# Fitting a nanobody to a Treponema denticola DUF3997 protein

The site on this DUF3997 domain-containing protein from Treponema denticola poses a problem of mixed chemistry. Its loops place aromatic rings and prolines, which favor nonpolar neighbors, beside charged and polar groups, which are costly to bury without a partner. The binder, a 115-residue nanobody, has to accommodate both.

Target sequence: MSDYLNVSDIPPEVLMYQYDDNFIVAKQKPRRYKEFNYTYNEGYKYSKGLDSEYYWIIKKKEKKNFGPLEYSQFIRLCDEFYVPENLRLN

Starting nanobody: QVQLQESGGGLVQAGGSLRLSCAVSGIIVSIHYMYWYRQAPGKQRELVAIININGQTNYADSAKGRFTISRDNTKNTVYLQMDNLKPEDTAVYYCNAFKGLAEYWGQGTQVTVSS

Predicted complex (target, then binder):
Amino acid sequence: MSDYLNVSDIPPEVLMYQYDDNFIVAKQKPRRYKEFNYTYNEGYKYSKGLDSEYYWIIKKKEKKNFGPLEYSQFIRLCDEFYVPENLRLN
Amino acid sequence: QVQLQESGGGLVQAGGSLRLSCAVSGIIVSIHYMYWYRQAPGKQRELVAIININGQTNYADSAKGRFTISRDNTKNTVYLQMDNLKPEDTAVYYCNAFKGLAEYWGQGTQVTVSS
């Protein structure tokens, strides 16, 4: 059984993702459920609310994930972690 | 191949209980979001319950306090325990999950609650 984190460890809805041997990066929009009478966020801090898109970085070998991130935070962490340009989801 | 197969539905009197099972292959239930939905005749499919990768559970307002979603990691199976059933719970119940961007549904299991 794999010890790696994978895209399923990112809360839905994952809109797109890219990966290589070291990283998974993803764009995610929190789902809303009309059936709930409360805000469904699973304890995550969605800084721009649930109607915005967010970014996630998984460092596969370190088994760490980072998110939900605003775009500027995502780019800064990509720079810090040396995430290849071709993974940065545009 | 991802497969989701529901079972445990049936006819039950109001106030009774049923336990639905969703046998899963191709997805490890302990590390995926798993969902129960239902669809009553003439209505849109509605969410009933969620269990996330950390084991946290969340319920639709109509199910809260009466239904419990759980999983058995050794059997790779998700359950929906339904207590104090009401005629308005009559529906086809579906389990649902994602693998990557792809969404998967079971065939559904009928629950009929008579008064």

All structures and effects on binding described here come from computation, not experiment. Numbering is sequential along each chain and follows no antibody scheme. Mutations are always in the binder, and each variant is made from and compared with the current lead, initially the starting nanobody.

## Ile53Met/Asn58Tyr/Leu101Pro

Problem: In CDR2, Ile53 rests against target Asp9, while Asn58 contacts target Phe36 and Tyr40 and hydrogen-bonds to Tyr38. Leu101 in CDR3 meets target Val14 and Tyr17. Is this variant predicted to lose affinity?

Solution: Yes, predicted affinity falls, and no reliable binding geometry emerges. Proline may distort CDR3, but any of the three mutations could be responsible.

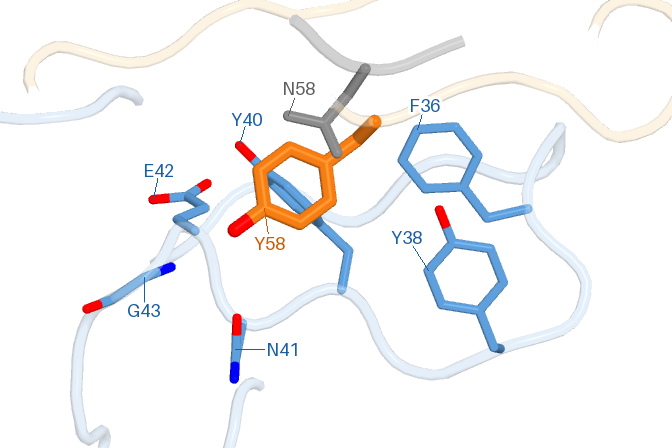
Asn58Tyr beside target Phe36, Tyr38 and Tyr40, with the old side chain gray, the new one orange and target residues blue. Only one of the repeated predictions is pictured each time, with dashes for its possible hydrogen bonds; the discussion ignores those that don't recur across predictions.

## Ile31Val/Ile50Asn

Problem: Ile31 in CDR1 grazes target Asn6, Ser8 and Asp9. Ile50 in CDR2 nestles against target Tyr33, Phe36 and Tyr40. What would you expect these mutations to do to binding?

Solution: They probably weaken it greatly, and the model finds no dependable placement. A polar amide likely suits that aromatic cluster poorly.

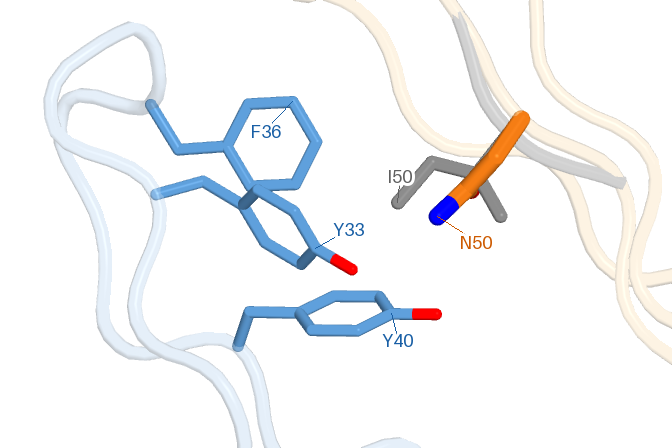
Ile50Asn, overlaid on the lead's pose, with target Tyr33, Phe36 and Tyr40.

## Ile53Thr/Phe98Glu

Problem: Ile53 lies against target Asp9, and Phe98 in CDR3 against target Arg31. State how these substitutions alter the modelled interaction.

Solution: The modelled interaction is enhanced, and this variant becomes the current lead. Glu98 forms a salt bridge with target Arg31, while Thr53 lightly touches target Ser8 and Asp9. Both mutations put polar groups beside charged ones, which plausibly explains the joint gain.

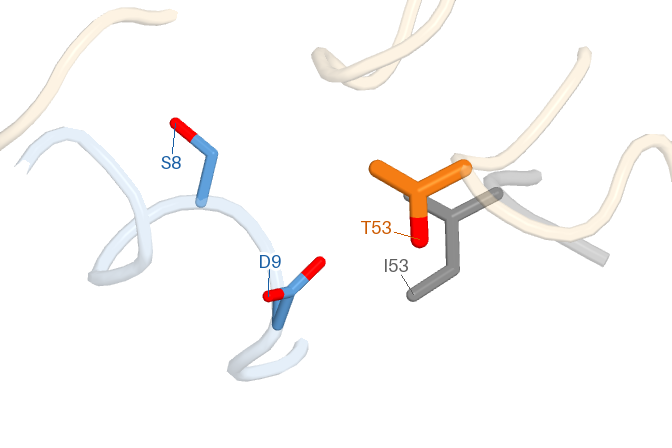
Ile53Thr beside target Ser8 and Asp9.

## His32Asn/Leu101Gly

Problem: His32 in CDR1 contacts and hydrogen-bonds to target Ser8. Leu101 covers target Val14 and Tyr17. Evaluate this variant against the current lead.

Solution: It is predicted to underperform badly. Asn32 keeps the hydrogen bond but not the packing, and Gly101 makes no lasting contact. A new hydrogen bond from binder Tyr35 to target Tyr33 apparently cannot repay the lost packing.

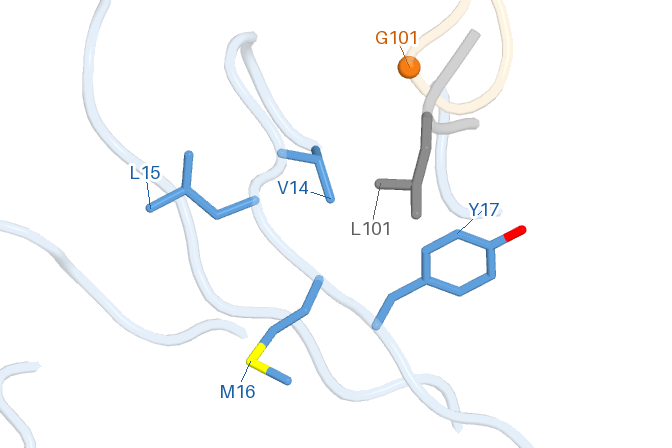
Leu101Gly beside target Val14 and Tyr17.

## Ile50Met/Gly100Lys

Problem: Ile50 sits against target Tyr33, Phe36 and Tyr40, and Gly100 in CDR3 brushes target Val7 and Ser8. Does the variant lose predicted affinity?

Solution: Yes, a large loss is predicted, with the pose left uncertain. Methionine is nonpolar but lacks isoleucine's branched shape, and lysine may not fit where glycine does.

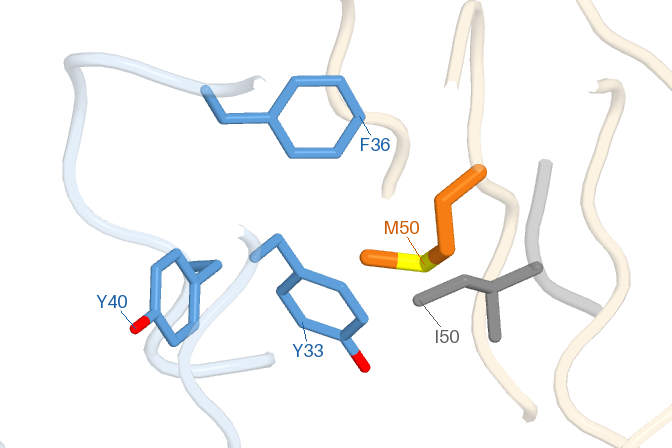
Ile50Met among target Tyr33, Phe36 and Tyr40.

## Tyr33Phe/Asn58Phe

Problem: Binder Tyr33, in CDR1, lies against target Pro11, Pro12 and Glu42, and hydrogen-bonds to that glutamate. Asn58 meets target Phe36 and Tyr40 and bonds to Tyr38. How would you expect binding strength to respond?

Solution: It probably drops sharply, and no trustworthy complex is obtained. Both mutations remove hydrogen-bonding groups, so either loss could matter.

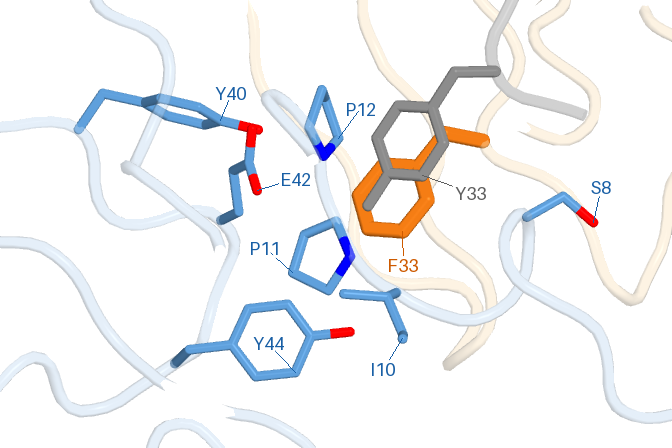
Tyr33Phe near target Pro11, Pro12 and Glu42.

## Thr53Ile/Gly100Asn/Glu103Asp

Problem: Thr53 skims target Ser8 and Asp9, Gly100 skims target Val7 and Ser8, and Glu103 in CDR3 has no lasting contact. State the effect on the modelled interaction.

Solution: The modelled interaction is greatly diminished, and the binder's position is unresolved. The starting design holds a pose with Ile53, so suspicion falls more on CDR3, where asparagine may crowd the glycine's spot.

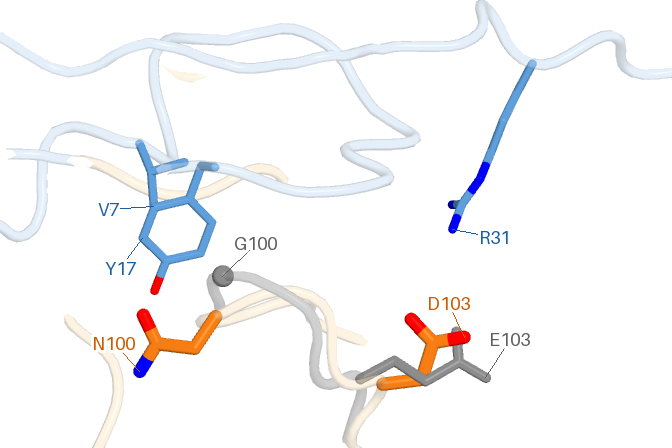
Gly100Asn and Glu103Asp, overlaid on the lead's pose, with target Val7, Tyr17 and Arg31.

## Tyr33Phe/Gly100Glu

Problem: Binder Tyr33 contacts target Pro11 and Pro12 and bonds to Glu42, while Gly100 lies near target Val7 and Ser8. How does this variant compare with the current lead?

Solution: It probably falls far behind, with no reliable docking. Phenylalanine cannot donate a hydrogen bond to target Glu42, and glutamate adds bulk and charge at position 100.

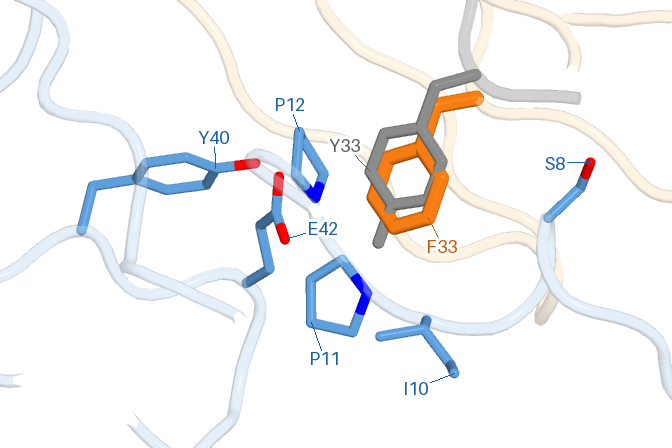
Tyr33Phe with target Ser8, Pro11, Pro12 and Glu42.

## Tyr33Ala/Asn58Tyr

Problem: Binder Tyr33 spans target Pro11, Pro12 and Glu42, and Asn58 adjoins target Phe36, Tyr38 and Tyr40. Is affinity predicted to fall?

Solution: Yes, a steep fall is predicted, and the arrangement is uncertain. Alanine likely gives up both the proline contacts and the hydrogen bond, which makes Tyr58 hard to judge.

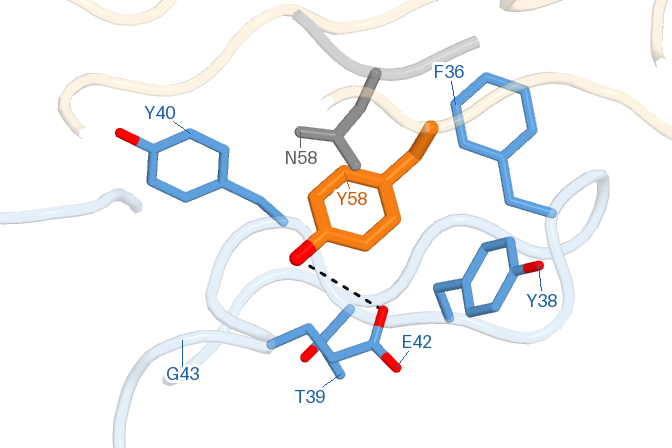
Asn58Tyr near target Phe36, Tyr38, Tyr40 and Glu42.

## Ile31Leu/Tyr33Asn

Problem: Ile31 just reaches target Ser8, while binder Tyr33 engages target Pro11, Pro12 and Glu42. What do you expect for binding?

Solution: It is probably much weaker, and no clear pose emerges. Asparagine can donate hydrogen bonds but may be too short to reach target Glu42.

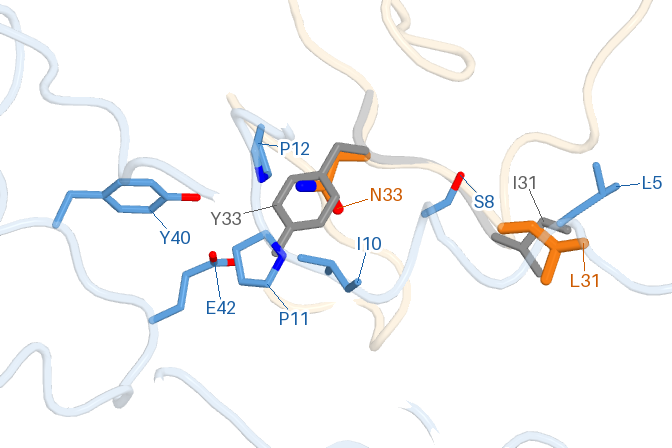
Tyr33Asn and Ile31Leu, overlaid on the lead's pose, with target Ser8, Pro11, Pro12 and Glu42.

## Tyr35Asn/Ile50Leu

Problem: Binder Tyr35, in CDR1, lightly touches target Pro12, Arg31 and Tyr33. Ile50 fits against target Tyr33, Phe36 and Tyr40. State how the modelled interaction changes.

Solution: It is severely diminished in the model, which yields no dependable geometry. Leucine keeps isoleucine's size but branches differently, so shape may matter, although removing the Tyr35 ring could equally be the cause.

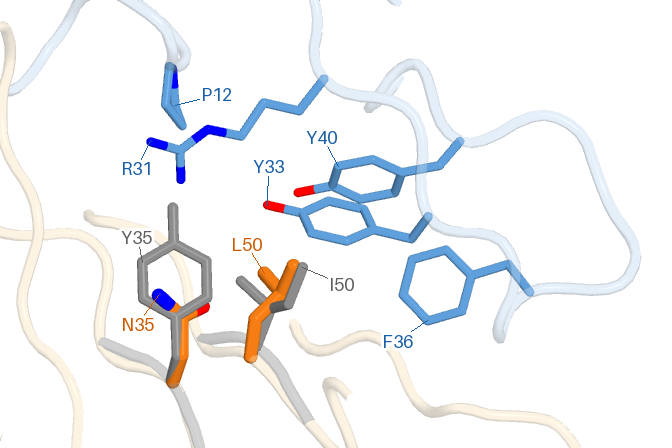
Ile50Leu and Tyr35Asn, overlaid on the lead's pose, with target Pro12, Arg31, Tyr33, Phe36 and Tyr40.

## Ile50Val/Gly100Asn

Problem: Ile50 contacts target Tyr33, Phe36 and Tyr40, and Gly100 grazes target Val7 and Ser8. Evaluate the variant relative to the current lead.

Solution: It probably does far worse, and its placement is doubtful. Valine, one carbon smaller, may leave a gap, but Asn100 also appears in an earlier large loss and might suffice alone.

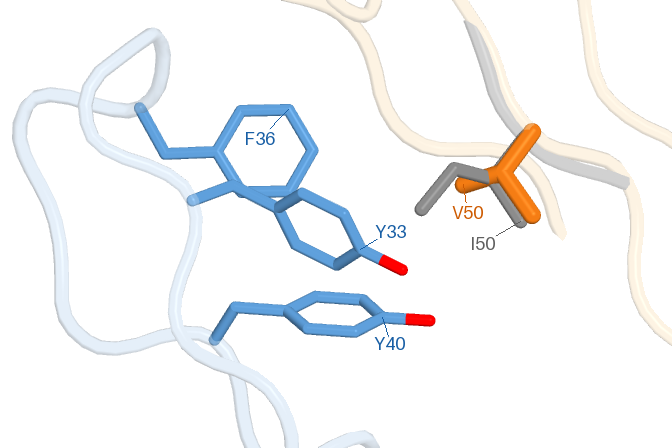
Ile50Val, overlaid on the lead's pose, with target Tyr33, Phe36 and Tyr40.

## Tyr33Trp/Asn58Asp/Glu98Tyr

Problem: Binder Tyr33 meets target Pro11, Pro12 and Glu42, Asn58 meets target Phe36, Tyr38 and Tyr40, and Glu98 pairs with target Arg31. Does predicted affinity decline?

Solution: Yes, predicted affinity declines heavily, without a credible pose. Tyrosine cannot form the salt bridge, tryptophan's broad ring may fit poorly, and Asp58 may repel target Glu42.

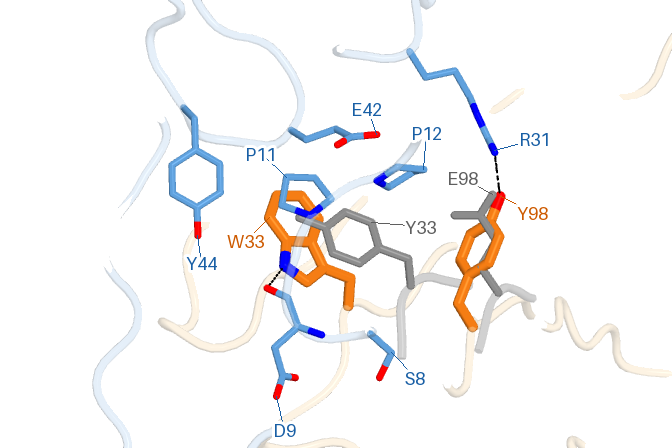
Tyr33Trp and Glu98Tyr with target Pro11, Pro12, Arg31 and Glu42.

## Leu101Phe/Glu103Gln

Problem: Leu101 leans on target Val14 and Tyr17, while Glu103 has no regular partner. What, if anything, would you expect to happen to binding?

Solution: Probably next to nothing, so the current lead stays. Phe101 keeps both contacts and adds target Leu15, and Gln103 brushes target Arg31. This nonpolar patch seems to accept a larger residue without clear reward.

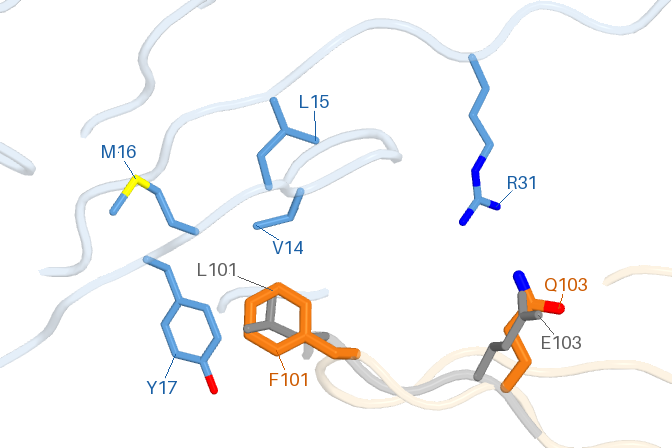
Leu101Phe and Glu103Gln with target Val14, Leu15, Tyr17 and Arg31.

## Tyr33Phe/Thr53Ile/Glu98Phe

Problem: Binder Tyr33 contacts target Pro11 and Pro12 and bonds to Glu42. Thr53 grazes target Ser8 and Asp9, and Glu98 bridges to target Arg31. State the effect on the modelled interaction.

Solution: The modelled interaction is much diminished, and no firm pose remains. This variant is simply the starting design plus Tyr33Phe. Since the start does hold a pose, the comparison points to the hydroxyl, probably through its bond to target Glu42.

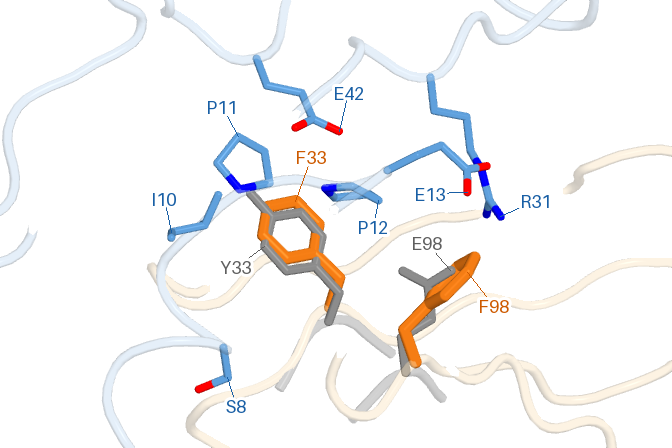
Tyr33Phe and Glu98Phe with target Pro11, Pro12, Arg31 and Glu42.

## Ile31Leu/Asn58Phe

Problem: Ile31 makes slight contact with target Ser8. Asn58 lies against target Phe36 and Tyr40 and hydrogen-bonds to Tyr38. Evaluate this variant against the current lead.

Solution: It probably outperforms the current lead, and replaces it. Phe58 gives up the hydrogen bond but lies against target Phe36, Tyr40 and Glu42, while Leu31 grazes target Leu5 and Ser8. Aromatic packing is a plausible source of the gain, though the mutations are not separated. Each appears earlier alongside a change at binder position 33, which likely accounts for those losses.

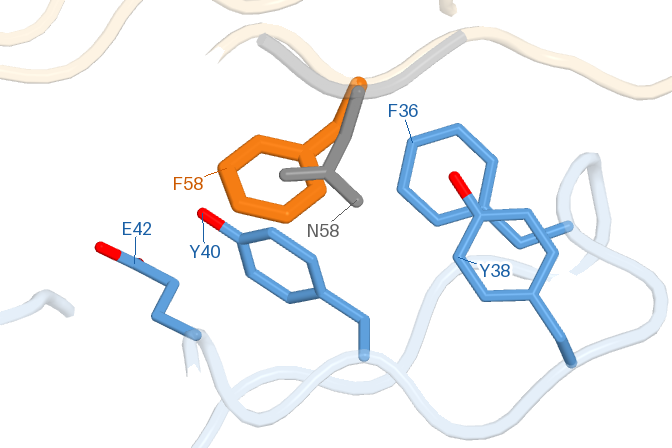
Asn58Phe with target Phe36, Tyr38, Tyr40 and Glu42.

## Tyr33Asp/Phe58Asn/Leu101Gly

Problem: Binder Tyr33 engages target Pro11, Pro12 and Glu42, Phe58 covers target Phe36, Tyr40 and Glu42, and Leu101 meets target Val14, Leu15 and Tyr17. Is a loss of affinity predicted?

Solution: Yes, a large one is predicted, and the complex is poorly defined. Aspartate likely repels target Glu42, while the other mutations remove nonpolar surface.

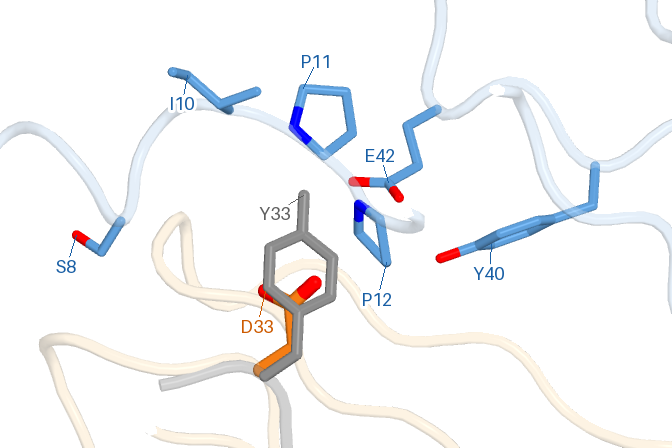
Tyr33Asp, overlaid on the lead's pose, with target Pro11, Pro12 and Glu42.

## His32Thr/Tyr33Arg/Asn54Gly

Problem: In the current lead, neither His32 nor Asn54 of CDR2 keeps a steady contact. Binder Tyr33 rests on target Pro11 and Pro12 and bonds to Glu42. What would you expect these mutations to do to binding?

Solution: They probably strengthen it, and the variant becomes the current lead. Arg33 forms a salt bridge with target Glu42, lies against Pro12, and hydrogen-bonds to Tyr40 and the backbone of Ser8 and Ile10. Thr32 skims target Ser8, and Gly54 has no lasting contact.

Elsewhere, binder Asn52 gains packing against target Glu42, and a close approach of like charges between binder Glu46 and target Glu35 disappears. Arginine's reach, charge and hydrogen-bond donors offer the likeliest explanation, although its companions may contribute.

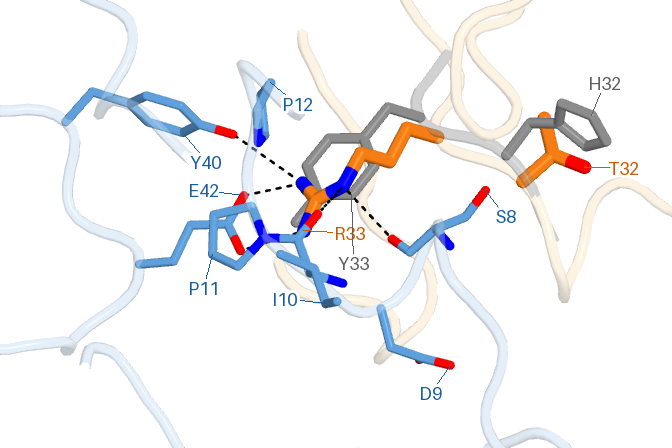
Tyr33Arg and His32Thr with target Ser8, Ile10, Pro12, Tyr40 and Glu42.

## Arg33Asn/Tyr59Lys/Leu101Arg

Problem: Arg33 links target Ser8, Ile10, Pro12, Tyr40 and Glu42. Tyr59 in CDR2 makes a backbone hydrogen bond to target Tyr38, and Leu101 contacts target Val14 and Tyr17. State how the modelled interaction changes.

Solution: The modelled interaction is drastically diminished, with no reliable placement, so the current lead stays. Short, neutral asparagine probably cannot sustain the arginine's network, and Arg101 brings charge to a largely nonpolar patch.

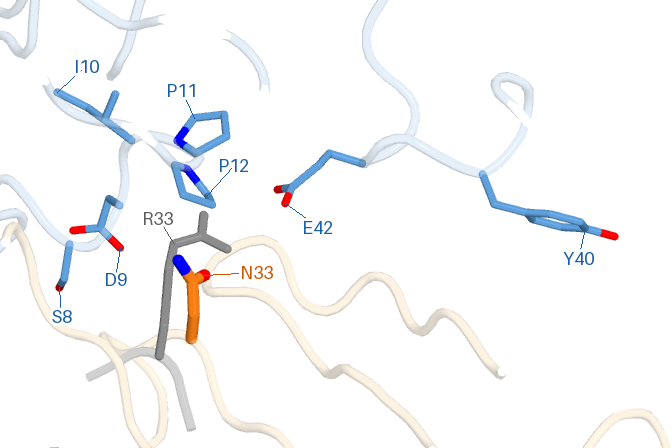
Arg33Asn with target Ser8, Ile10, Pro12, Tyr40 and Glu42.

## The resulting design

The best design carries Ile31Leu/His32Thr/Tyr33Arg/Ile53Thr/Asn54Gly/Asn58Phe/Phe98Glu. It is predicted to bind far better than the starting nanobody, and its modelled interface is well defined.

Final sequence: QVQLQESGGGLVQAGGSLRLSCAVSGIIVSLTRMYWYRQAPGKQRELVAIINTGGQTFYADSAKGRFTISRDNTKNTVYLQMDNLKPEDTAVYYCNAEKGLAEYWGQGTQVTVSS

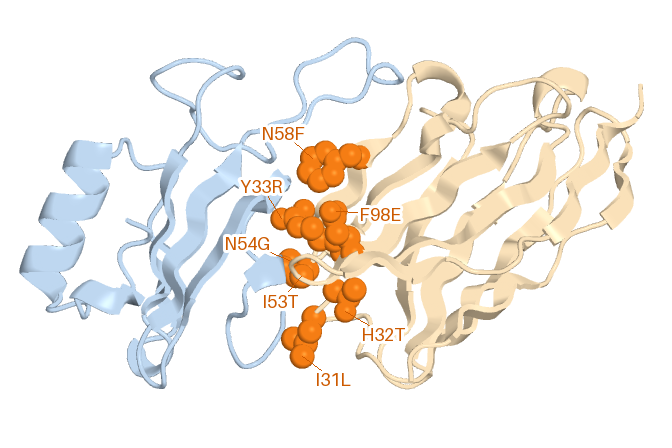
The whole final complex, with the target pale blue, the binder pale orange and side chains that differ from the start as orange spheres.

## What this target wants from a binder

The predictions favor partners for the target's charges. Binder position 33 appears to need a long hydrogen-bond donor that reaches target Glu42: tyrosine serves, and arginine features in the best design. Glutamate at 98 pairs with target Arg31, while Asn52 and Thr53 hydrogen-bond to target Glu42 and Asp9, respectively.

They also favor nonpolar cover for the target's rings: isoleucine at 50 and phenylalanine at 58 against target Phe36 and Tyr40, and leucine or phenylalanine at 101 against target Val14 and Tyr17. Binder Glu46, Leu47, Tyr59, Ala60 and Asp61 hold the target loop around Glu35 to Tyr38, though most of these go untested.

The predictions argue against short, acidic or purely nonpolar side chains, or tryptophan, at 33, and against glycine, proline or arginine at 101. They also disfavor replacing Ile50, or Gly100, whose backbone bonds to target Ser8 in the final model. Because every variant combines mutations, these preferences remain inferences.